Binding this bacterial sulfotransferase family protein poses a problem of mixed chemistry. The site is largely helical, with an adjoining loop, and its aspartates lie close to aliphatic and aromatic side chains. A binder, here a nanobody, must cover the nonpolar surface while accommodating carboxylates that are costly to remove from water. All structures and binding outcomes below are computed from models of the complex, and none is measured.

Target sequence: MSTAEPDREFLTIVTFGRSGSTALQAALNAHPHTIIRGENYNALRGLHAYVDAVAAAADRHNSGKPHHPWFGTARLDALAVLADQRRHVIAHLLRPKADTRWLGFKEVRYEIGHFADADVMTDYLLFINALLPGVRYVINVRDPQAAARSGWWREHPDAVTALERSVEHLREAAGTLADVLGPGRVALTEYEQWSADPSIGVSALKNIGFPVQEALIRESLSTHLEHGQNSERP

Starting nanobody: QVQLVESGGGLVRTGGSLRLSCAASGSDSPPSRWKWYRQAPGLQREWIATIYRYSPNSYASSVEGRFTGSRENEETVYLYLNNLEPEDTAVYYCEVIFYYSQRRYWGQGTQVTVSS

Backbone model:
């Protein structure tokens, strides 16, 4: 059983499919004491909805009468539910080792088909901060034209337009998160930049406090940006 | 059907204060975010405040320190307007965003007029 949050740091990669995110995940995982898990179909969205519903039910007028439509809901405790969710996510989704210092996951389901706009996306990301306090966001984008030529995007009608809007939403969310949580909590990374010049990625990770080692980044990227490594999907 | 009603506007002297309210009703899910905007005659609508569920509020620089938002409950938020000046004269609008449905709604606005 994992203990309640020792001095662990949290990190999540926020992006869309065909943006180089698996290479970025691998580069982070090349570091000691770091575990960045893979995609999980945005499983935390269900937890977000759950906590919101509990908080709202608790806000209804209470009654001790068993026939009342909201009987007993005044004793619902959204903060206790959130604390239980935190334990569950750490123990069963993220699954750290005893020496894990940086813990997190990558998710690509942030494009326009999953979130209607930047406000909805940012509300979810702020919930993730409430769930995993102090989480750092690596918000990663790629040129829409380049991403549209890759993977299943090639068959998607209006792929370029969808990706352009997704990039706009991710950039807006990054700005809002930086304003609300502080600029050291968010790295906005661009595939074309860090894939061509790993020092840009090193600087971005350093700015959010990740103990980045440039040699590990360069070695990992040279391996995972080689031909045929296009396994990312939305 | 969701309905959003702003209230609390009125006429006030320079240096005065007002409390605006925004109440959402008819929703099948709780709101996640509230925004306040204002629109002065002949100008574009200006964002002034955002009230988050899981984070401290944010404010436009033009009102920071003078305006304060708060959540009364899951269906109602307030905006406290302090140290009002004539340039704060505008129609004030509330926008509510529901995470689950991913829908947003606007109210009809409430007029604030600040006399010198």
């Amino acid at each position: 059983m994992s203990t309640a949050e020792p001095d662990r740091e949290f990190l999540t990669i926020v992006t869309f499919g065909r943006s180089g995110s698996t290479a970025l995940q691998a580069a982070l995982n090349a570091h000691p004491h770091t575990i960045i898990r893979g995609e999980n179909y945005n499983a935390l969205r269900g937890l977000h909805a759950y906590v919101d519903a509990v908080a709202a039910a608790a806000d209804r007028h209470n009654s001790g009468k068993p026939h009342h439509p909201w009987f007993g809901t005044a004793r619902l405790d959204a903060l206790a539910v959130l604390a239980d969710q935190r334990r569950h996510v750490i123990a069963h989704l993220l699954r750290p080792k005893a020496d894990t210092r940086w813990l997190g996951f990558k998710e690509v389901r942030y494009e326009i088909g999953h979130f209607a706009d930047a406000d909805v996306m940012t509300d979810y990301l702020l919930f993730i901060n409430a769930l995993l306090p102090g989480v750092r966001y690596v918000i990663n984008v790629r040129d829409p034209q380049a991403a549209a030529r890759s993977g299943w995007w090639r068959e998607h009608p209006d792929a370029v337009t969808a990706l352009e809007r997704s990039v706009e939403h991710l950039r807006e969310a990054a700005g809002t998160l930086a304003d609300v949580l502080g600029p050291g909590r968010v790295a906005l990374t661009e595939y074309e930049q860090w894939s061509a010049d790993p020092s840009i990625g090193v600087s971005a990770l350093k700015n959010i406090g990740f103990p980045v080692q440039e040699a590990l980044i360069r070695e990992s990227l040279s391996t995972h940006l080689e031909h045929g490594q296009n396994s990312e999907r939305p | 059907q969701v309905q959003l009603v702003e209230s609390g506007g009125g006429l006030v002297r320079t240096g005065g204060s007002l409390r605006l309210s925004c109440a959402a009703s008819g929703s099948d899910s709780p709101p996640s975010r509230w925004k306040w905007y204002r629109q002065a005659p002949g100008l574009q609508r200006e964002w002034i405040a955002t009230i988050y569920r899981y984070s401290p509020n944010s404010y436009a620089s033009s009102v920071e320190g003078r305006f304060t938002g708060s959540r009364e409950n899951e269906e109602t938020v307030y905006l406290y307007l302090n140290n009002l000046e004539p340039e704060d004269t505008a129609v004030y609008y509330c926008e509510v965003i529901f995470y689950y449905s991913q829908r947003r709604y606007w109210g009809q606005g409430t007029q604030v007029t600040v006399s010198s």

Residues are numbered sequentially along each chain, without an antibody numbering scheme. Each mutant is built on and compared with the baseline, the best design up to that point.

## Mutant 1

Ile97Met/Arg104Lys is predicted to strengthen binding. In CDR3, Ile97 lies against target Asp119, whereas the longer, more flexible methionine also reaches Val120 and Asp123. Lys104 preserves the arginine's salt bridges to target Asp117 and Asp119 and adds close contact with Asp119. Binder Arg33 meanwhile loses its contacts with Asp123 and its hydrogen bond to the Asp119 backbone. Broader packing with the charge pairing intact may explain the gain, although the substitutions cannot be credited separately. Both enter the baseline.

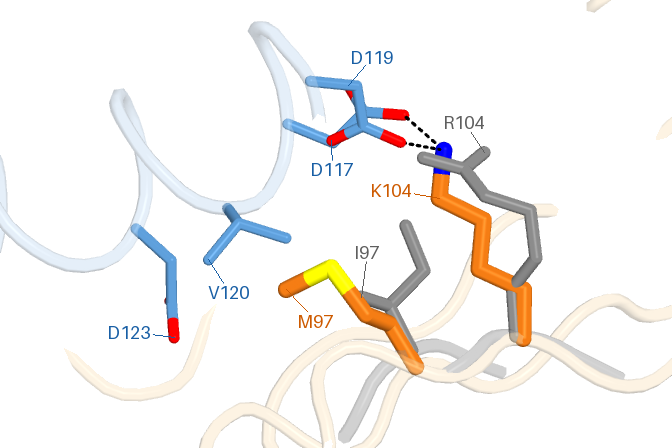
Ile97Met/Arg104Lys is shown with target Asp117, Asp119, Val120 and Asp123, with old side chains in gray, new ones in orange and target residues in blue. Only one of the repeated predictions is pictured each time, with dashes for its possible hydrogen bonds; only those that persist from model to model count as bonds in the text.

## Mutant 2

When Lys35Asp/Ser55Glu/Pro56Val is put into the binder, predicted affinity falls sharply. The mutant has no reliably modelled binding mode. In the baseline, CDR1 Lys35 forms a salt bridge with target Asp119, while in CDR2 Ser55 rests on target Leu126 and Pro56 grazes Val180. Reversing a charge beside an aspartate and placing a carboxylate against a leucine are both plausible liabilities, and removing proline may loosen the loop. The baseline is kept.

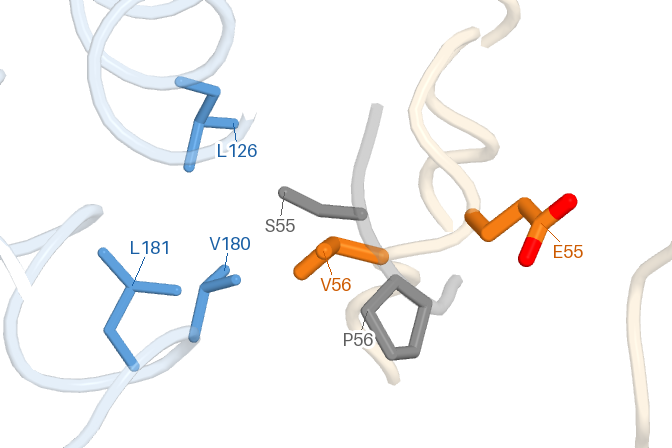
Ser55Glu and Pro56Val are shown with target Leu126, Val180 and Leu181.

## Mutant 3

Ser29Tyr, placed in the baseline, leaves modelled binding about where it was. Neither residue at this CDR1 position touches the target consistently, so the added ring appears to find no partner. Nearby, binder Ser32 loses its hydrogen bond to target Asp123 at little apparent cost. The substitution is not adopted here.

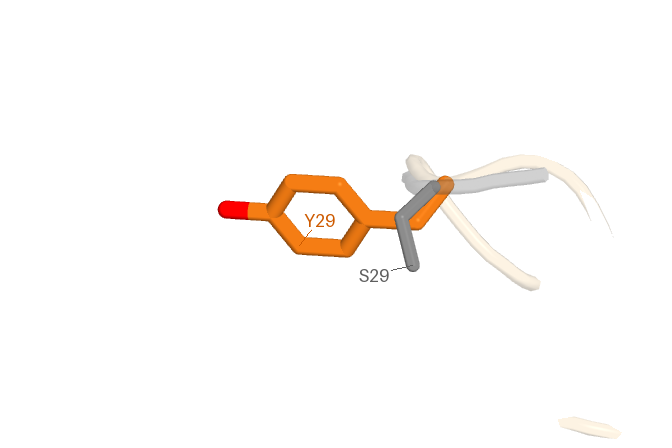
Ser29Tyr is shown, with no target residue near enough to be drawn.

## Mutant 4

Met97Leu/Tyr100His is expected to leave binding essentially unchanged. Leu97 retains the methionine's contacts with target Val120 and Asp123 but not with Asp119, which suggests that another sizeable nonpolar side chain can serve here. At CDR3 position 100, neither the baseline tyrosine nor histidine engages the target steadily. The baseline stands.

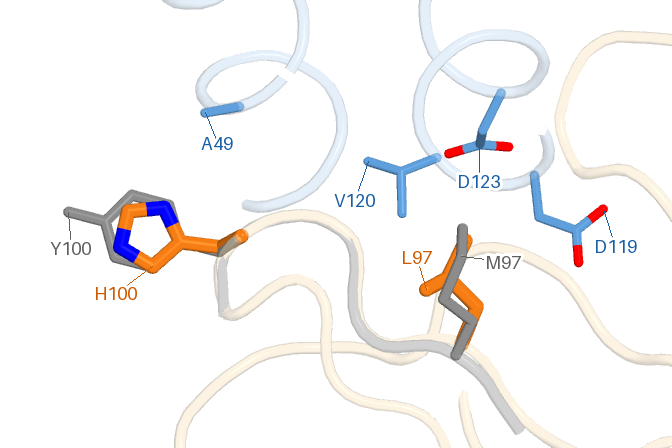
Met97Leu/Tyr100His is shown with target Ala49, Asp119, Val120 and Asp123.

## Mutant 5

With Ser29Tyr/Ser55Ala/Tyr100His in the binder, predicted affinity rises. Binder Tyr29 and His100 make no persistent target contact, and Ser32 again loses its hydrogen bond to Asp123. Binder Ala55 sits against target Leu126 as the serine does, and neighboring Tyr54 regains the contact with Leu126 that it has in the starting design.

Removing a hydroxyl beside a leucine may improve the hydrophobic fit. Because the other two substitutions appear in neutral mutants, Ser55Ala is the likeliest contributor, but it is not tested alone. All three are carried forward.

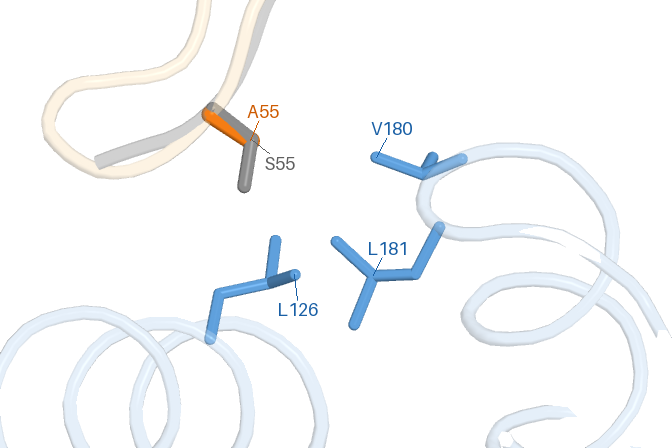
Ser55Ala is shown with target Leu126, Val180 and Leu181.

## Mutant 6

Arg33Gln, introduced into this baseline, shifts predicted binding favorably. In CDR1, Arg33 lies against target Asp119 and forms a salt bridge with it, whereas glutamine only brushes it. Binder Met97 also loses contact with Asp119. These losses do not explain the gain. One possibility is that binder Lys35 and Lys104 already satisfy the carboxylate, so that a further cation adds more crowding than attraction. Gln33 joins the baseline.

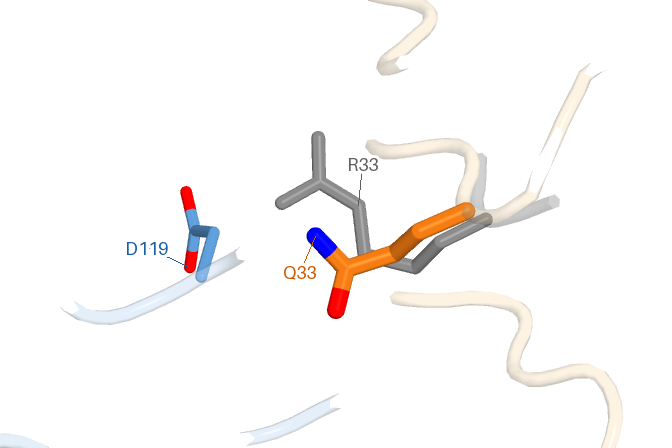
Arg33Gln is shown with target Asp119.

## Mutant 7

Met97Leu/Lys104Ser is predicted to weaken binding. Leu97 keeps contact with target Val120 and exchanges Asp123 for Asp119. Ser104, short and uncharged, gives up the lysine's salt bridges to target Asp117 and Asp119 and has no steady partner. New contacts from binder Glu74 to target Ala55, and from His100 to target Ala49 and Asp52, do not compensate. Since Leu97 is tolerated in mutant 4, the missing charge is the more probable cause. Neither substitution is retained.

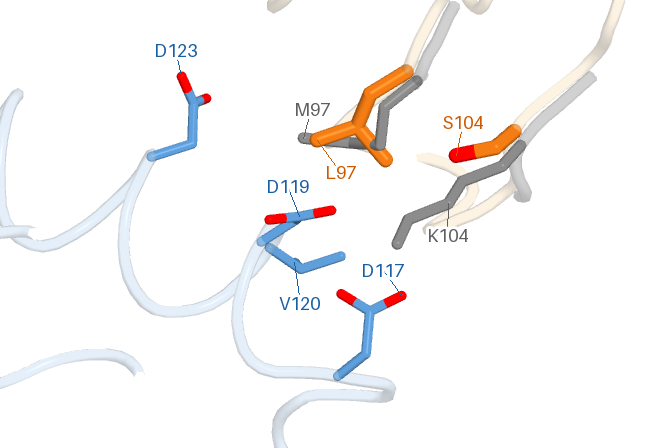
Met97Leu/Lys104Ser is shown with target Asp117, Asp119, Val120 and Asp123.

## Mutant 8

When the binder carries Tyr52Ile/Tyr99Asn, computed affinity drops steeply. In CDR2, Tyr52 spans target Leu126 and Val180, but isoleucine holds only Leu126. In CDR3, Tyr99 hydrogen-bonds to target Arg45 and fits against His48, Val120 and Tyr124, while the smaller asparagine makes only glancing contacts.

Binder Arg53 also loses its packing against target Asp52, and framework Glu74 its backbone hydrogen bond to Asp59. New salt bridges from framework Arg71 and Glu74 to target Asp59 and Arg60, respectively, do not rescue the mutant. Lost aromatic surface probably accounts for the decline, though the share of each ring is unresolved. The baseline is unchanged.

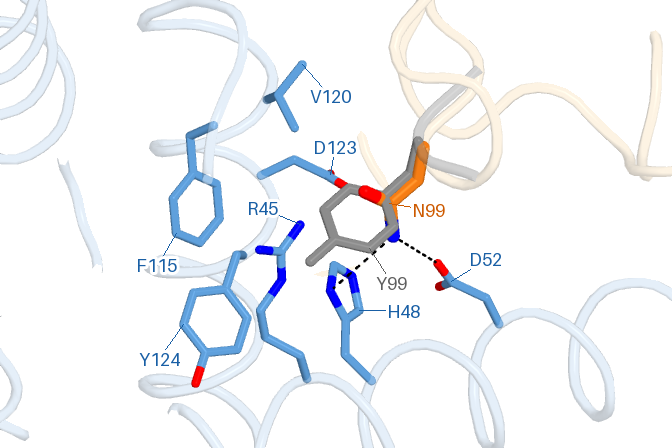
Tyr99Asn is shown with target Arg45, His48, Asp52, Phe115, Val120, Asp123 and Tyr124.

## Mutant 9

Ser32Tyr/Arg53Gln/Tyr54Asn, made in the baseline, shifts modelled binding very unfavorably. No dependable complex emerges. In the baseline, CDR1 Ser32 only skims target Asp52 and Asp123, and CDR2 Arg53 forms a salt bridge with Asp52. Tyr54 hydrogen-bonds to the same aspartate and nestles among target His48, Val51, Leu126, Phe127 and Ala130. The mutant removes both a charge and a well-enclosed ring while adding bulk nearby, and any of these could contribute. It is set aside.

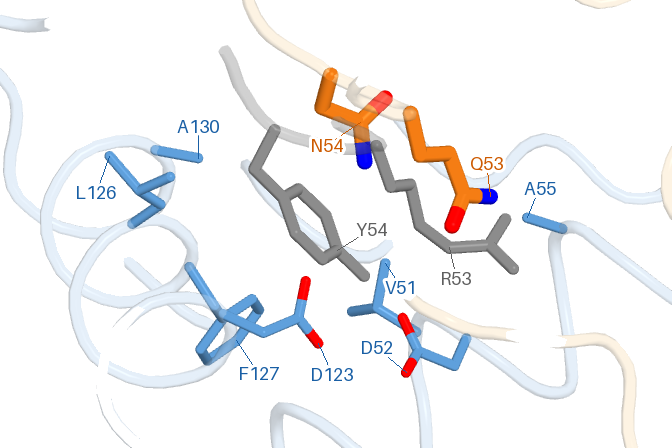
Arg53Gln and Tyr54Asn, superimposed on the baseline pose, are shown with target Val51, Asp52, Ala55, Asp123, Leu126, Phe127 and Ala130.

## Mutant 10

Tyr52Lys is expected to weaken binding greatly. The contacts of binder Tyr52 with target Leu126 and Val180 give way to a complex that cannot be modelled with confidence. Despite the aspartates nearby, this position appears to need a broad, uncharged surface, a reading also consistent with the reduced reach of isoleucine in mutant 8. The tyrosine stays.

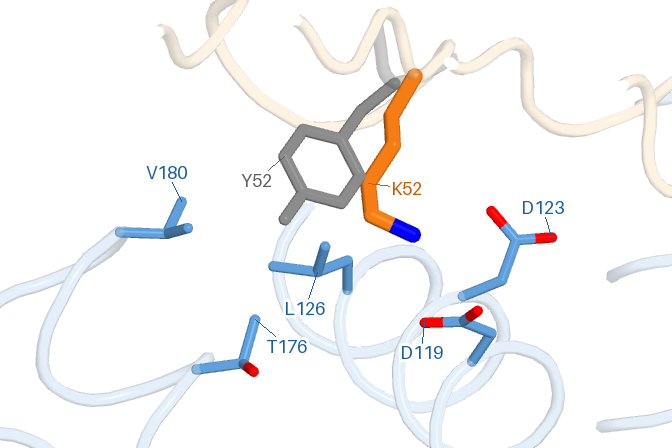
Tyr52Lys is shown with target Asp119, Asp123, Leu126, Thr176 and Val180.

## Mutant 11

When Met97Leu/His100Tyr is introduced, predicted affinity holds roughly steady. Leu97 again keeps target Val120 while trading Asp123 for Asp119, and the restored Tyr100 touches target Ala49. Binder Pro30, Ser32 and Glu74 gain contacts with target Asp52, Asp123 and Ala55, respectively, without a clear net benefit. The result supports tolerance of leucine at position 97 and further implicates Lys104Ser in mutant 7. The baseline is retained.

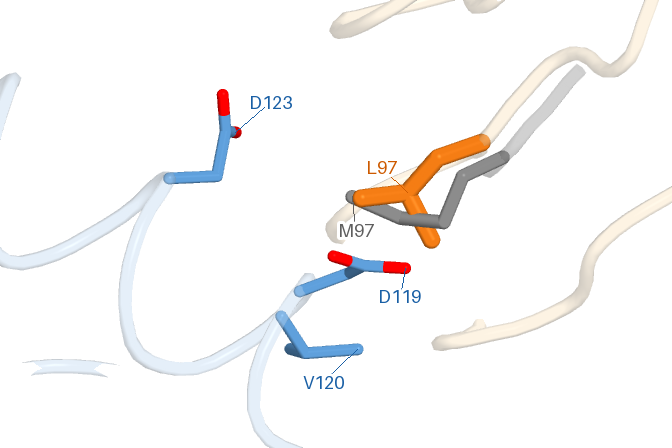
Met97Leu is shown with target Asp119, Val120 and Asp123.

## Mutant 12

Tyr54Met, placed in the baseline, shifts computed binding unfavorably. Methionine still reaches target Phe127 and Ala130, but loses His48, Val51, Leu126 and the hydrogen bond to Asp52. Binder Gln102 also loses its hydrogen bond to the target His114 backbone. Added contacts from binder Ser32 to Asp123 and Pro56 to Val180 are insufficient. Hydrophobicity alone thus seems a poor replacement for a ring that fills the pocket and presents a hydroxyl to a carboxylate. Tyr54 is kept.

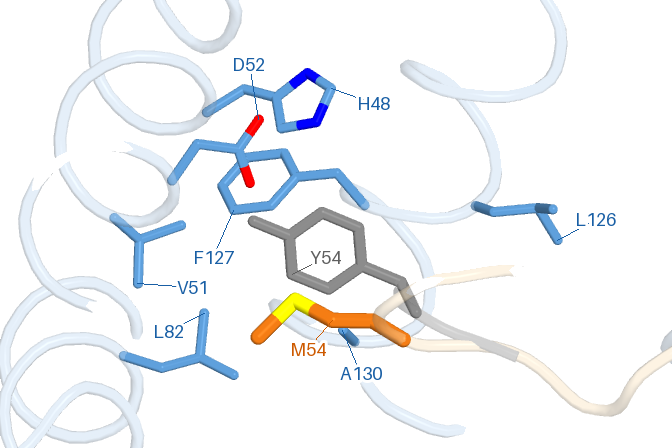
Tyr54Met is shown with target His48, Val51, Asp52, Leu82, Leu126, Phe127 and Ala130.

## Mutant 13

Arg53Leu is predicted to weaken binding. Binder Arg53 both lies against target Asp52 and pairs with its charge, whereas leucine makes only marginal contact. With no other contact changing, the lost salt bridge and packing are the likely cause. Unlike Arg33, this arginine appears worth its place, and it remains in the baseline.

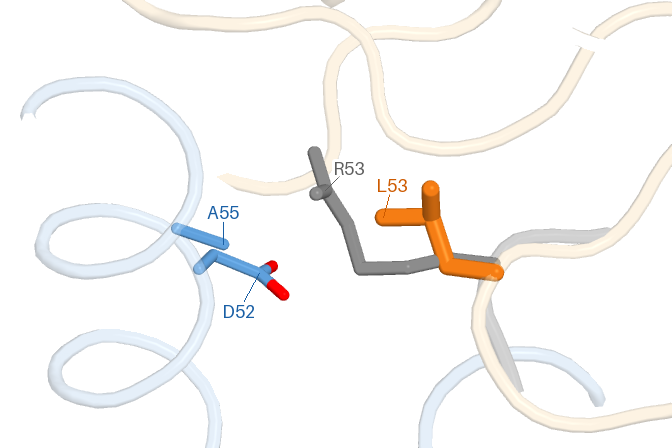
Arg53Leu is shown with target Asp52 and Ala55.

## Mutant 14

With Lys35Leu/Tyr99Trp in the binder, predicted affinity falls markedly. The model yields no trustworthy arrangement of the two proteins. Leucine cannot reproduce the salt bridge from binder Lys35 to target Asp119. Tryptophan lacks the hydroxyl that Tyr99 can offer target Arg45, and may be too wide for the space among His48, Val120 and Tyr124. Either substitution could be responsible, and neither is adopted.

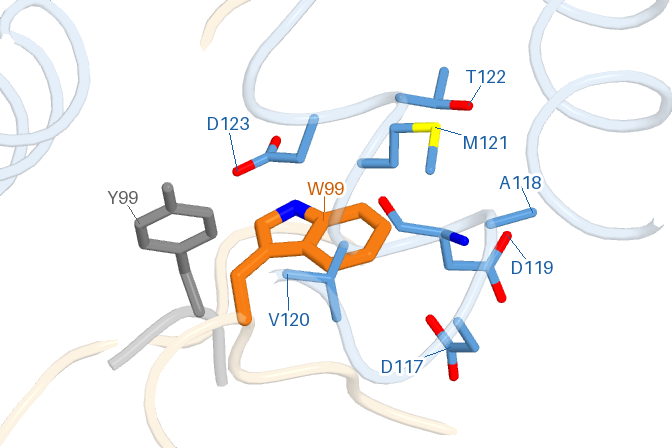
Tyr99Trp, superimposed on the baseline pose, is shown with target Asp117, Ala118, Asp119, Val120, Met121, Thr122 and Asp123.

## Final design

The best design is mutant 6, which carries Ser29Tyr/Arg33Gln/Ser55Ala/Ile97Met/Tyr100His/Arg104Lys. Its interface is modelled with confidence, and its predicted binding is far better than that of the starting nanobody.

Final sequence: QVQLVESGGGLVRTGGSLRLSCAASGSDYPPSQWKWYRQAPGLQREWIATIYRYAPNSYASSVEGRFTGSRENEETVYLYLNNLEPEDTAVYYCEVMFYHSQRKYWGQGTQVTVSS

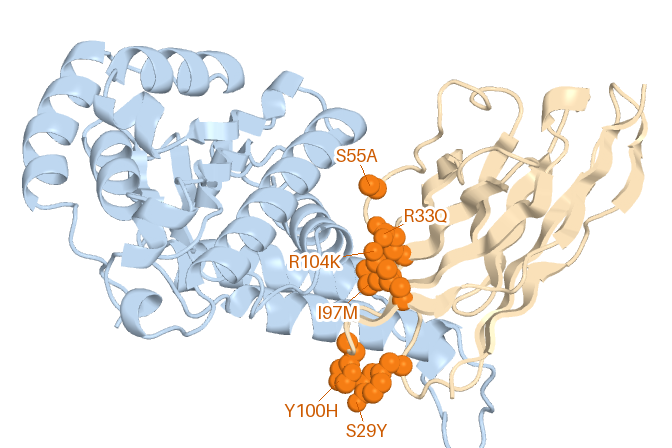
The final complex is shown with the target in pale blue, the binder in pale orange and the side chains that differ from the start as orange spheres.

## Requirements of the site

The predictions favor tyrosines at binder positions 52, 54 and 99. Tyr52 covers target Leu126 and Val180, Tyr54 occupies the pocket at Phe127 while bonding to Asp52, and Tyr99 lies between His48 and Val120 while bonding to Arg45. Around them, the models support methionine or leucine at position 97 and, less certainly, alanine at 55. Positions 29 and 100 appear permissive.

Positive charge is favored selectively: binder Arg53 at target Asp52, Lys104 at Asp117 and Asp119, and Lys35 at Asp119. At position 33, neutral glutamine is preferred to arginine. The evidence for Lys35, Tyr99 and Lys104 comes only from combined substitutions, and the loop contacts of binder Gln102 are never directly tested.

The predictions argue against replacing the three tyrosines, removing those paired cations, or putting charge against the Leu126 patch. They also show that an added salt bridge or hydrogen bond need not improve modelled binding.